Researcher: A histidine stands out at this site, in a loop that holds several. The target is a Zn-dependent hydrolase of the beta-lactamase fold from Eubacteriales, possibly a single domain, and the binder is an antibody Fv.

Target: MEIAWLGHSSFLIKDSRNRLILTDPFNDQVGYETYKGNANFVTISHSHFDHAYTDEVKGNPKIINTPGNYNFDDLNIIGVNSYHDKQLGAVRGKNIIFIIEVDGYRICHLGDLGYILSDEEVTALGAIDVLLVPVGGNFTINGVEAKKLCEKINSHLIIPMHYKTPLLSFPIDGVENFISAIKNGERLQNNTLKLESKLTENNNVKILTAN

Starting Fv: VH: QVQLQQSDAELVKPGASVKISCKASGYTFTDYQMHWAKQKPEQGLEWIGYIIVINGKTKYNEKFKGKATLTADKSSSTAYMQLNSLTSEDSAVYFCKREPDGHWGQGTTLTVSS VL: DIQMTQSPASLSVSVGETVTITCRASENINLFVAWYQQKQGKSPQLLVYATDILEDGVPSRFSGSGSGTQYSLKINSLQSEDFGSYYCQHFSRLPQTFGGGTRLEIK

Here is the predicted structure of the unmutated complex.
Amino acid sequence: MEIAWLGHSSFLIKDSRNRLILTDPFNDQVGYETYKGNANFVTISHSHFDHAYTDEVKGNPKIINTPGNYNFDDLNIIGVNSYHDKQLGAVRGKNIIFIIEVDGYRICHLGDLGYILSDEEVTALGAIDVLLVPVGGNFTINGVEAKKLCEKINSHLIIPMHYKTPLLSFPIDGVENFISAIKNGERLQNNTLKLESKLTENNNVKILTAN
Amino acid sequence: QVQLQQSDAELVKPGASVKISCKASGYTFTDYQMHWAKQKPEQGLEWIGYIIVINGKTKYNEKFKGKATLTADKSSSTAYMQLNSLTSEDSAVYFCKREPDGHWGQGTTLTVSS
Amino acid sequence: DIQMTQSPASLSVSVGETVTITCRASENINLFVAWYQQKQGKSPQLLVYATDILEDGVPSRFSGSGSGTQYSLKINSLQSEDFGSYYCQHFSRLPQTFGGGTRLEIK
């Protein structure tokens, strides 16, 4: 299985059967190249322009933009209600946390989560192998909040997302506050991780480079 | 302190070209986008486009495609905007700005006089 | 293109009054709005970004609010240094666009 970071909150997940799962495709305001390839499935955490631009996605993908359980043979996608702010969505609206179960992994994409999940909410997610966590602040949890949440979830692998890079147009924090808070992280020179075996370490932070 | 120092005012004839510079200091030039805006008296502000300094990629407001060309020189920490085929409609103050978050150059006044 | 309709175009008020400037977007801009102050002969200065986030060093008498297509900048207890022009700008998609401006004059 491969996980590729396309920038912001957009990932392309390729499973062992060559199915393509695209998260939160963004429009051309964001700064990265928009995704113009194929996808079998698209998950959309919320309807903002920077997470829900599907116009250029090829392959007639199944669009998943509501909470629920979605079963596709040996691929399961679980959408869980949450909020884009600390006020139950009153300011920034709803946010869907997606858990993608594929190739024996549980991959959790937090979307633009605006608060630290309660213990009950964390328990409801179940065991998480790969956590895709926003760290940029302003519109989402910040690096310090994200560190606290990562410790509560206690996944094996953590990939920060939704933070300032040289390509991004939004005035949000860089990844550095998160790295300093969690005191962990390997910077990788590419955008892709290959996962071929069972993950055993906890809270292992990998910082991908978007193209 | 973040500073964006723009080149001096220009007086040019119609049909000419001009290249406005924006020299950055006080931050890592390659870490940010550089945006450009046009301001005419009584017509307000217009967004021209941006350049992603680290890779040279540009995006333009359609109104300014063919009129404006954005470049950046990493070694001198300087962004440039070239304006071509000038007419009196191009007479304005032009600003560089670092991202939408509020660091602007001082402006460069362009006067196109027949 | 998203059109930003700013009102009022001008306003004459006394020191100590409360002022509200509004912008309407032609489509939902999802809180992606900034507000600028521009003094005569100067470049714009950012006051508020992302609807309600106050820029460092901006007095707390300034505040932003709104959602969807309607956004406001509020100045409580106006001071003499608040004279100038004010602009909203969306950054929800390309091209970014500005409101037409509000000239604020102190009586």
């Amino acid at each position: 299985m491969e996980i590729a970071w396309l920038g912001h909150s957009s990932f392309l997940i390729k499973d062992s059967r060559n199915r393509l799962i695209l998260t939160d495709p963004f429009n051309d305001q964001v700064g990265y190249e928009t995704y113009k390839g194929n996808a079998n499935f698209v998950t959309i955490s919320h309807s903002h322009f920077d997470h829900a631009y599907t116009d250029e996605v090829k392959g007639n993908p199944k669009i998943i933009n509501t909470p629920g359980n979605y079963n596709f043979d040996d691929l399961n996608i679980i959408g869980v209600n949450s909020y884009h702010d600390k006020q139950l969505g009153a300011v920034r609206g709803k946010n869907i946390i997606f858990i993608i179960e594929v190739d024996g992994y549980r991959i959790c994409h937090l979307g633009d989560l605006g608060y630290i999940l309660s213990d009950e909410e964390v328990t409801a997610l179940g065991a998480i192998d790969v956590l895709l966590v926003p760290v940029g602040g302003n519109f989402t949890i910040n690096g310090v909040e994200a560190k606290k949440l990562c410790e509560k979830i206690n996944s094996h692998l953590i990939i920060p997302m939704h933070y300032k890079t040289p390509l991004l147009s939004f005035p949000i924090d860089g990844v550095e506050n998160f790295i300093s808070a969690i005191k962990n992280g390997e910077r990788l020179q590419n955008n892709t991780l290959k996962l071929e075996s069972k993950l055993t370490e906890n809270n292992n932070v990998k910082i991908l480079t978007a193209n | 302190q973040v500073q964006l120092q723009q080149s001096d005012a220009e007086l040019v004839k119609p049909g000419a070209s001009v290249k406005i510079s924006c020299k950055a200091s006080g931050y890592t030039f390659t870490d940010y986008q550089m945006h450009w805006a046009k301001q005419k008296p009584e017509q307000g502000l217009e967004w021209i486009g941006y350049i992603i300094v680290i890779n040279g990629k540009t995006k333009y407001n359609e109104k300014f495609k063919g009129k404006a060309t954005l470049t950046a020189d990493k070694s001198s920490s300087t962004a440039y905007m070239q304006l071509n085929s000038l007419t009196s409609e191009d007479s304005a103050v032009y600003f560089c700005k670092r991202e939408p978050d509020g660091h602007w150059g001082q402006g460069t006044t362009l006067t196109v006089s027949s | 293109d998203i059109q930003m309709t700013q009102s009022p175009a001008s306003l004459s008020v006394s020191v100590g009054e409360t002022v509200t400037i509004t912008c309407r977007a032609s489509e939902n801009i999802n809180l992606f709005v900034a507000w600028y102050q521009q003094k005569q002969g100067k470049s714009p200065q950012l006051l508020v970004y992302a609807t309600d986030i106050l820029e460092d060093g901006v007095p707390s008498r300034f505040s932003g609010s709104g959602s969807g297509t309607q956004y406001s900048l509020k100045i409580n207890s106006l001071q003499s240094e608040d004279f100038g022009s004010y602009y909203c700008q969306h950054f929800s998609r390309l091209p970014q666009t500005f409101g037409g401006g509000t000239r604020l004059e102190i009586k």

Modeller: That is target His48. Numbering runs sequentially along each chain, with HC for the binder's heavy chain and LC for its light chain. None of these binders has been made or tested, so structures and binding effects are all predictions.

Researcher: Would HC p.Ile52Asn with LC p.Asn30Asp be a gain or a loss for binding?

Modeller: A predicted loss. HC Ile52, in CDR-H2, rests against target Gly31 and Leu167. Asparagine keeps the Leu167 contact and hydrogen-bonds to the Gly31 backbone, which may not repay the lost hydrophobic surface. LC position 30, in CDR-L1, meets target His48 either way.

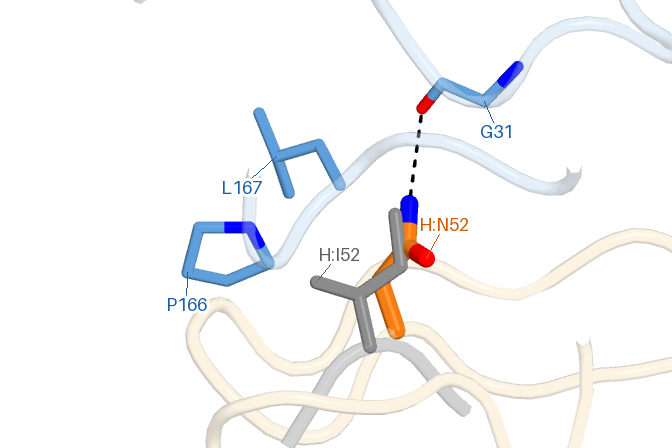
HC p.Ile52Asn beside target Gly31, Pro166 and Leu167, with the old side chain gray, the new one orange and the target blue. In every panel, a dashed line is a polar contact in that particular model; some don't hold up in repeat predictions, and the text doesn't count them.

Researcher: Do LC p.Asn30His and p.Ser92Leu give the target a stronger partner?

Modeller: No, a weaker one in the model. LC His30 adds a hydrogen bond to target His48. In CDR-L3, however, LC Ser92 has a backbone hydrogen bond to target Asn27 and lies against Phe49, and leucine loses both, perhaps through its bulk.

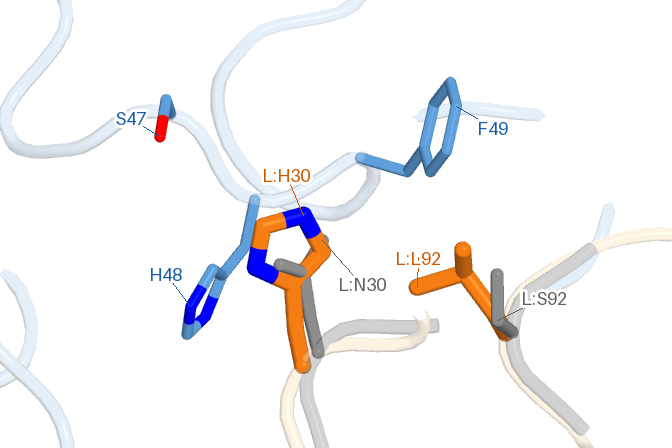
LC p.Ser92Leu and p.Asn30His near target Ser47, His48 and Phe49.

Researcher: What do HC p.Gln33Leu and p.Lys59His do to affinity?

Modeller: They are predicted to reduce it sharply, and no reliable pose emerges. HC Gln33, in CDR-H1, hydrogen-bonds to the backbone of target Leu167 and touches Ser169. Leucine's side chain cannot make that bond, a likelier cause than replacing HC Lys59, which only grazes target Asp28.

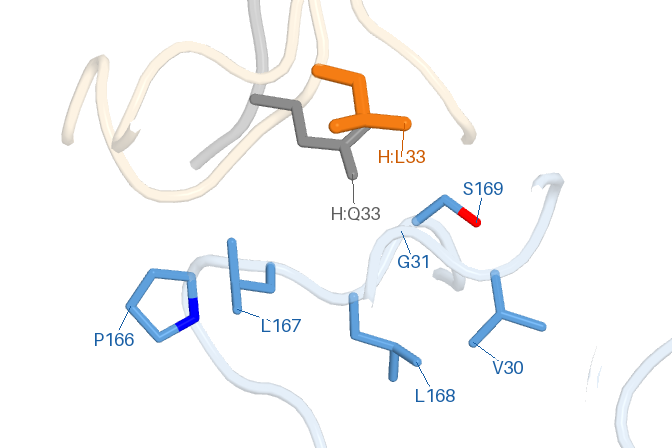
HC p.Gln33Leu with target Pro166, Leu167 and Ser169.

Researcher: Is LC p.Leu31Lys with p.Ser92Trp an upgrade or a downgrade?

Modeller: A large predicted downgrade, with the binding mode uncertain. LC Leu31 leans on target Arg92, where lysine would bring like charges together. Tryptophan might also crowd the space LC Ser92 occupies beside target Phe49.

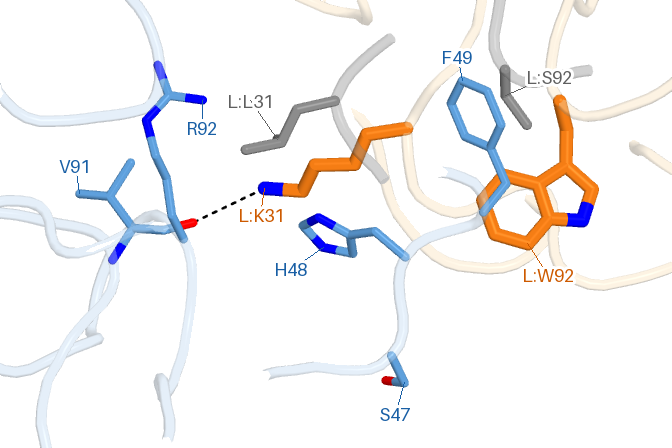
LC p.Ser92Trp and p.Leu31Lys near target His48, Phe49 and Arg92.

Researcher: What is the binding consequence of HC p.Ile54Leu with LC p.Phe32His?

Modeller: None, as modelled, or close to it. Either aliphatic residue at HC position 54 covers target Pro166. LC Phe32 sits against target Phe170, and histidine, also a flat ring, keeps that contact while reaching Phe49 and Phe139. The parent sequence stays unchanged.

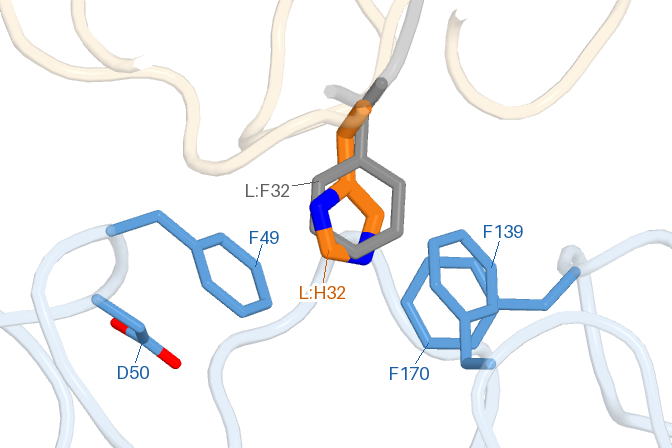
LC p.Phe32His among target Phe49, Phe139 and Phe170.

Researcher: How does LC p.Ile53Leu with p.Ser92Trp rank against the parent sequence?

Modeller: Far below it in predicted binding, with no dependable pose. LC Ile53, in CDR-L2, contacts target Asn138, and leucine is a mild change. Tryptophan at LC position 92 has now failed with different partners, making it the main suspect.

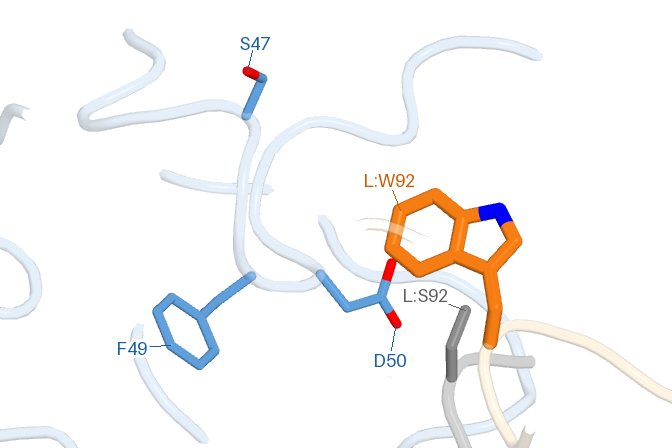
LC p.Ser92Trp beside target Ser47, Phe49 and Asp50.

Researcher: Would HC p.Thr30Val with LC p.Phe32Met be a gain or a loss?

Modeller: Neither, by prediction, so neither mutation is kept. HC position 30 only brushes target Pro166, before and after. LC Met32 trades target Phe170 for Phe49, while LC Ser92 loses its own Phe49 contact. This aromatic patch seems to accept more than one shape.

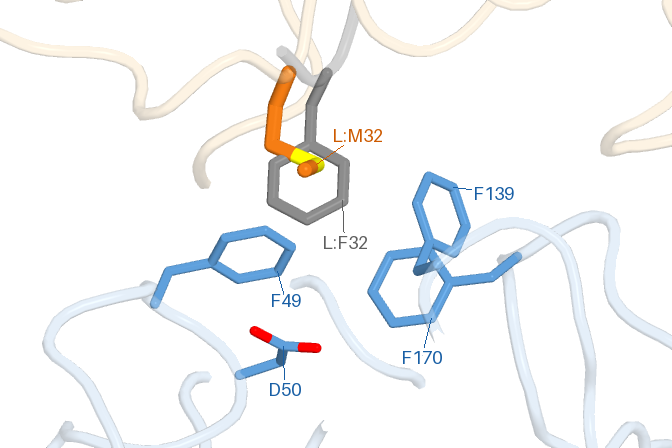
LC p.Phe32Met with target Phe49, Phe139 and Phe170.

Researcher: Do HC p.Asp101Val and LC p.Leu94Arg make a stronger partner?

Modeller: No, a much weaker one is expected, and the model cannot place it with confidence. HC Asp101 hardly reaches target Pro171, though it may support CDR-H3. LC Leu94 lies against helical target residues Asp28 and Gln29. Arginine could complement the acid in principle, but may not fit.

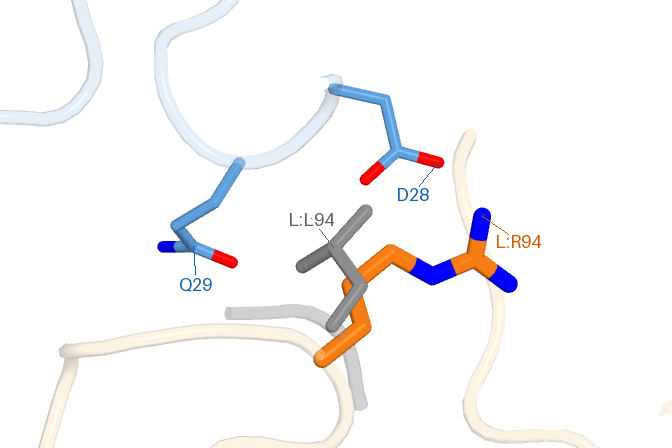
LC p.Leu94Arg beside target Asp28 and Gln29.

Researcher: What do LC p.Glu27Trp and p.Gln96Phe do to affinity?

Modeller: They greatly reduce predicted affinity and leave the pose unresolved. LC Glu27 has no lasting target contact, and LC Gln96 only skims target Gln29. Such sparse contacts explain little, though the large rings might disturb the binder's loops.

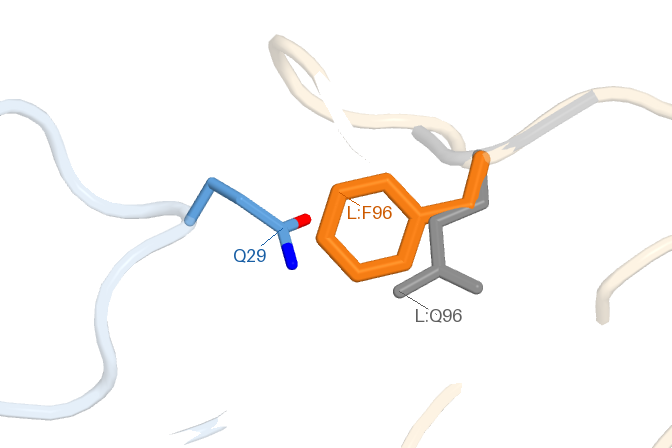
LC p.Gln96Phe, laid onto the parent sequence's pose, near target Gln29.

Researcher: Is HC p.Tyr32Phe with p.Gln33Lys an upgrade or a downgrade?

Modeller: A steep computed downgrade, again without a trustworthy pose. HC Tyr32 rests on target Lys164, and phenylalanine retains the ring. Lysine at HC position 33 puts a charge where a neutral amide bonds to the backbone of target Leu167, plausibly the greater disruption.

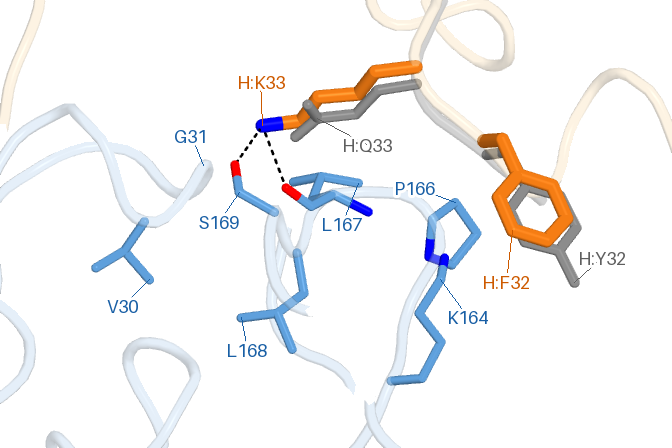
HC p.Gln33Lys and p.Tyr32Phe along target Lys164, Leu167 and Ser169.

Researcher: What follows from HC p.Tyr50Arg with LC p.Asn30Asp?

Modeller: Improvement, predicted to be large, and both mutations enter the parent sequence. The contacts do not explain it. HC Arg50, in CDR-H2, grazes target Asp28 and Gly31 as tyrosine does, and LC Asp30 still meets target His48. Arginine may be drawn to the nearby acid, and aspartate may suit the histidine. LC p.Asn30Asp also appears in the first round's losing pair, which hints at the arginine without isolating it.

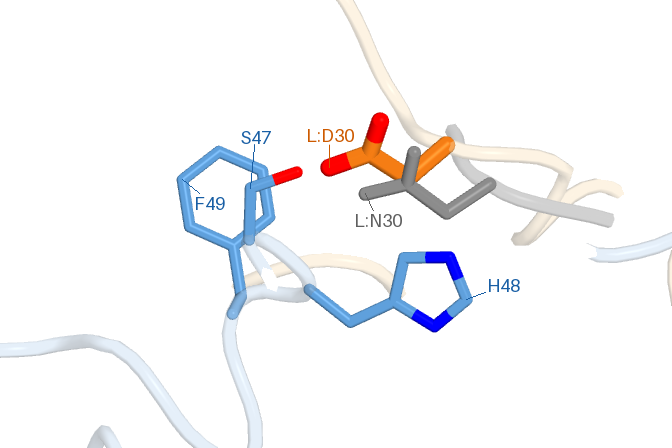
LC p.Asn30Asp next to target Ser47, His48 and Phe49.

Researcher: How does LC p.Asp30Tyr with p.Leu94Met rank against that parent sequence?

Modeller: Below it in modelled binding. LC Tyr30 still touches target His48 but gives up the negative charge. LC Met94 draws back from target Asp28 and Gln29, so leucine's branched shape may fit better there.

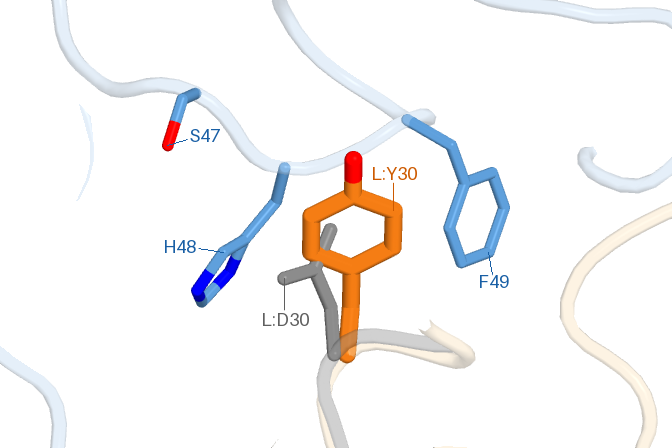
LC p.Asp30Tyr next to target Ser47, His48 and Phe49.

Researcher: Would LC p.Leu31Phe with p.Ser92Gly be a gain or a loss?

Modeller: Neither is predicted, and the parent sequence stands. LC Leu31 by now only brushes target Val91 and Arg92. Phenylalanine settles against that arginine, to which the LC Ala50 backbone gains a hydrogen bond. LC Gly92 loses target Phe49 but keeps the backbone bond to Asn27, which needs no side chain. These effects may cancel.

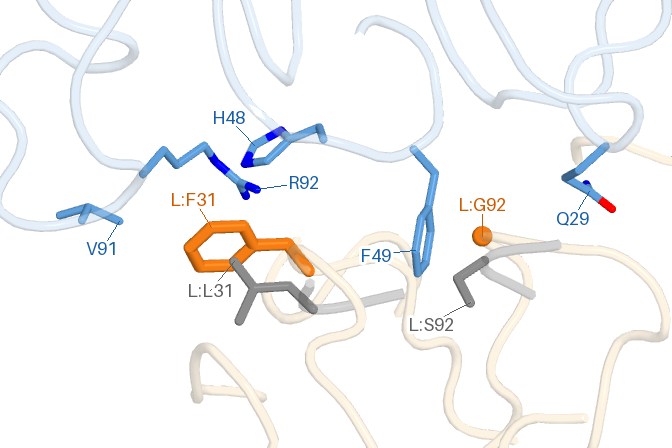
LC p.Ser92Gly and p.Leu31Phe with target Phe49, Val91 and Arg92.

Researcher: Do HC p.Pro100Ala and LC p.Glu55Ala make a stronger partner?

Modeller: Yes, a stronger one by prediction, and both are carried forward. HC Pro100, in CDR-H3, contacts target Ser169, Phe170 and Pro171, all of which alanine gives up. But neighbouring HC Glu99 gains a salt bridge to target Lys164 and contact with Ser169, perhaps because the loop is freer without proline. LC position 55 has no stable target contact either way, though an indirect contribution is possible.

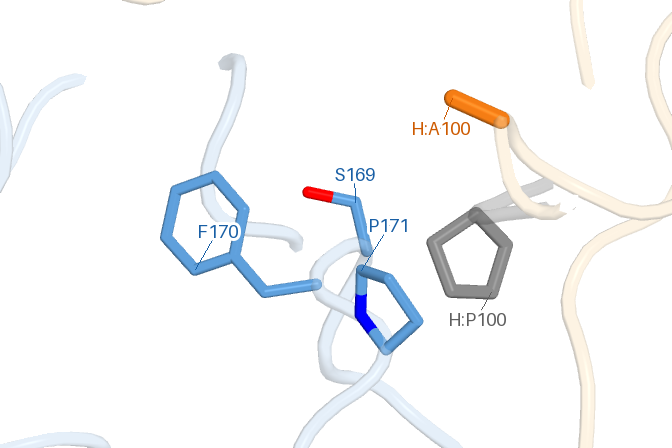
HC p.Pro100Ala opposite target Ser169, Phe170 and Pro171.

Researcher: What do HC p.Ile52Leu and LC p.Tyr49Arg do to affinity?

Modeller: They reduce it in the model. HC Leu52 keeps target Leu167 but loses Gly31, suggesting that shape matters as well as hydrophobicity. In the framework, LC Arg49 retains tyrosine's contact with target Pro171 and adds a hydrogen bond to Asn138, yet a ring may suit the proline better.

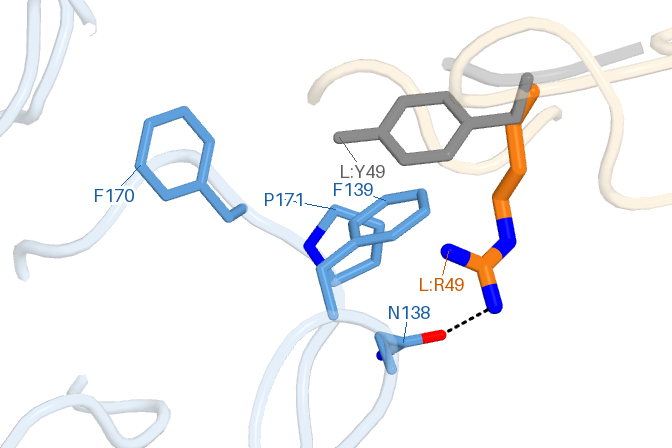
LC p.Tyr49Arg with target Asn138, Phe139 and Pro171.

Researcher: Is HC p.Arg50Leu with p.Asn55Val an upgrade or a downgrade?

Modeller: A large predicted downgrade. HC Leu50 loses even the faint contact with target Asp28 and Gly31, while HC position 55 stays at the fringe of target Leu167. HC Lys59 gains a hydrogen bond to the Asp28 backbone and LC Ile53 contacts target Asn138, without rescuing the design. This fits a role for arginine's charge, though it is not proof.

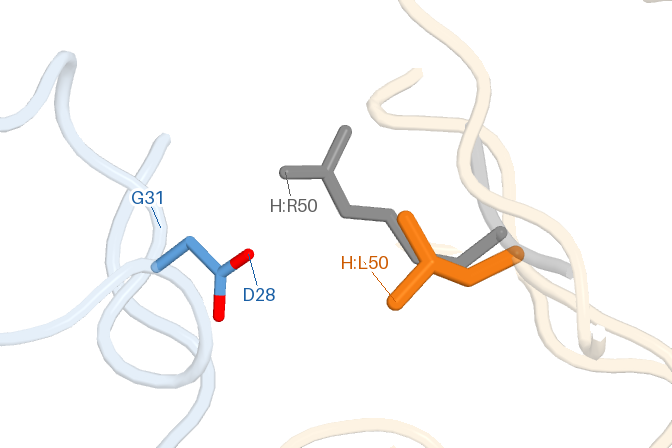
HC p.Arg50Leu near target Asp28 and Gly31.

Researcher: Which design is best overall?

Modeller: The one carrying HC p.Tyr50Arg and p.Pro100Ala with LC p.Asn30Asp and p.Glu55Ala. Its predicted binding is far better than the start's, and its interface is modelled with confidence.

Final Fv: VH: QVQLQQSDAELVKPGASVKISCKASGYTFTDYQMHWAKQKPEQGLEWIGRIIVINGKTKYNEKFKGKATLTADKSSSTAYMQLNSLTSEDSAVYFCKREADGHWGQGTTLTVSS VL: DIQMTQSPASLSVSVGETVTITCRASENIDLFVAWYQQKQGKSPQLLVYATDILADGVPSRFSGSGSGTQYSLKINSLQSEDFGSYYCQHFSRLPQTFGGGTRLEIK

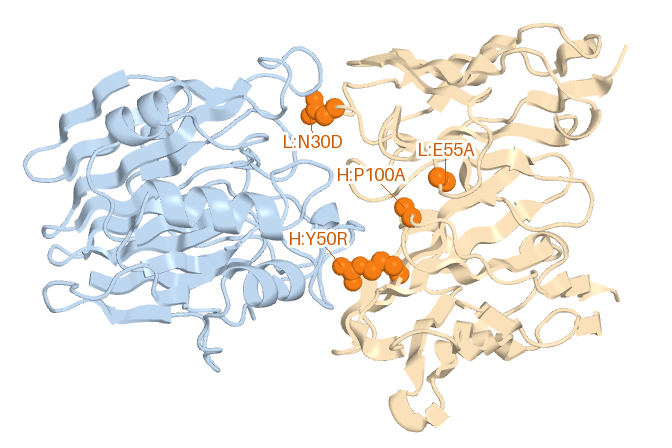
The whole final complex, with the target pale blue, the binder pale orange and side chains that differ from the start as orange spheres.

Researcher: What does this target want from a binder?

Modeller: Since the mutations come in pairs, single-position lessons are inferences. On HC, the predictions favor glutamine at 33 for the backbone of target Leu167, isoleucine at 52 against Gly31 and Leu167, and arginine at 50 near Asp28. They favor HC Glu99 pairing with target Lys164, with alanine beside it at 100. HC Asp31 and Tyr32 also hold that lysine, HC Ile54 covers target Pro166, and HC Lys57 pairs with target Glu33.

On LC, they favor aspartate at 30 by target His48, a small residue at 92 that keeps the backbone bond to Asn27, and leucine at 94 against Asp28 and Gln29, where LC Gln96 adds a hydrogen bond. LC Tyr49, Ala50, Ile53 and Phe91 supply nonpolar contact with target Pro171, Phe139 and Phe170, while LC position 32 appears tolerant.

They disfavor bulk at LC position 92, replacing HC Gln33 or Arg50, and trading close hydrophobic contact for an extra hydrogen bond.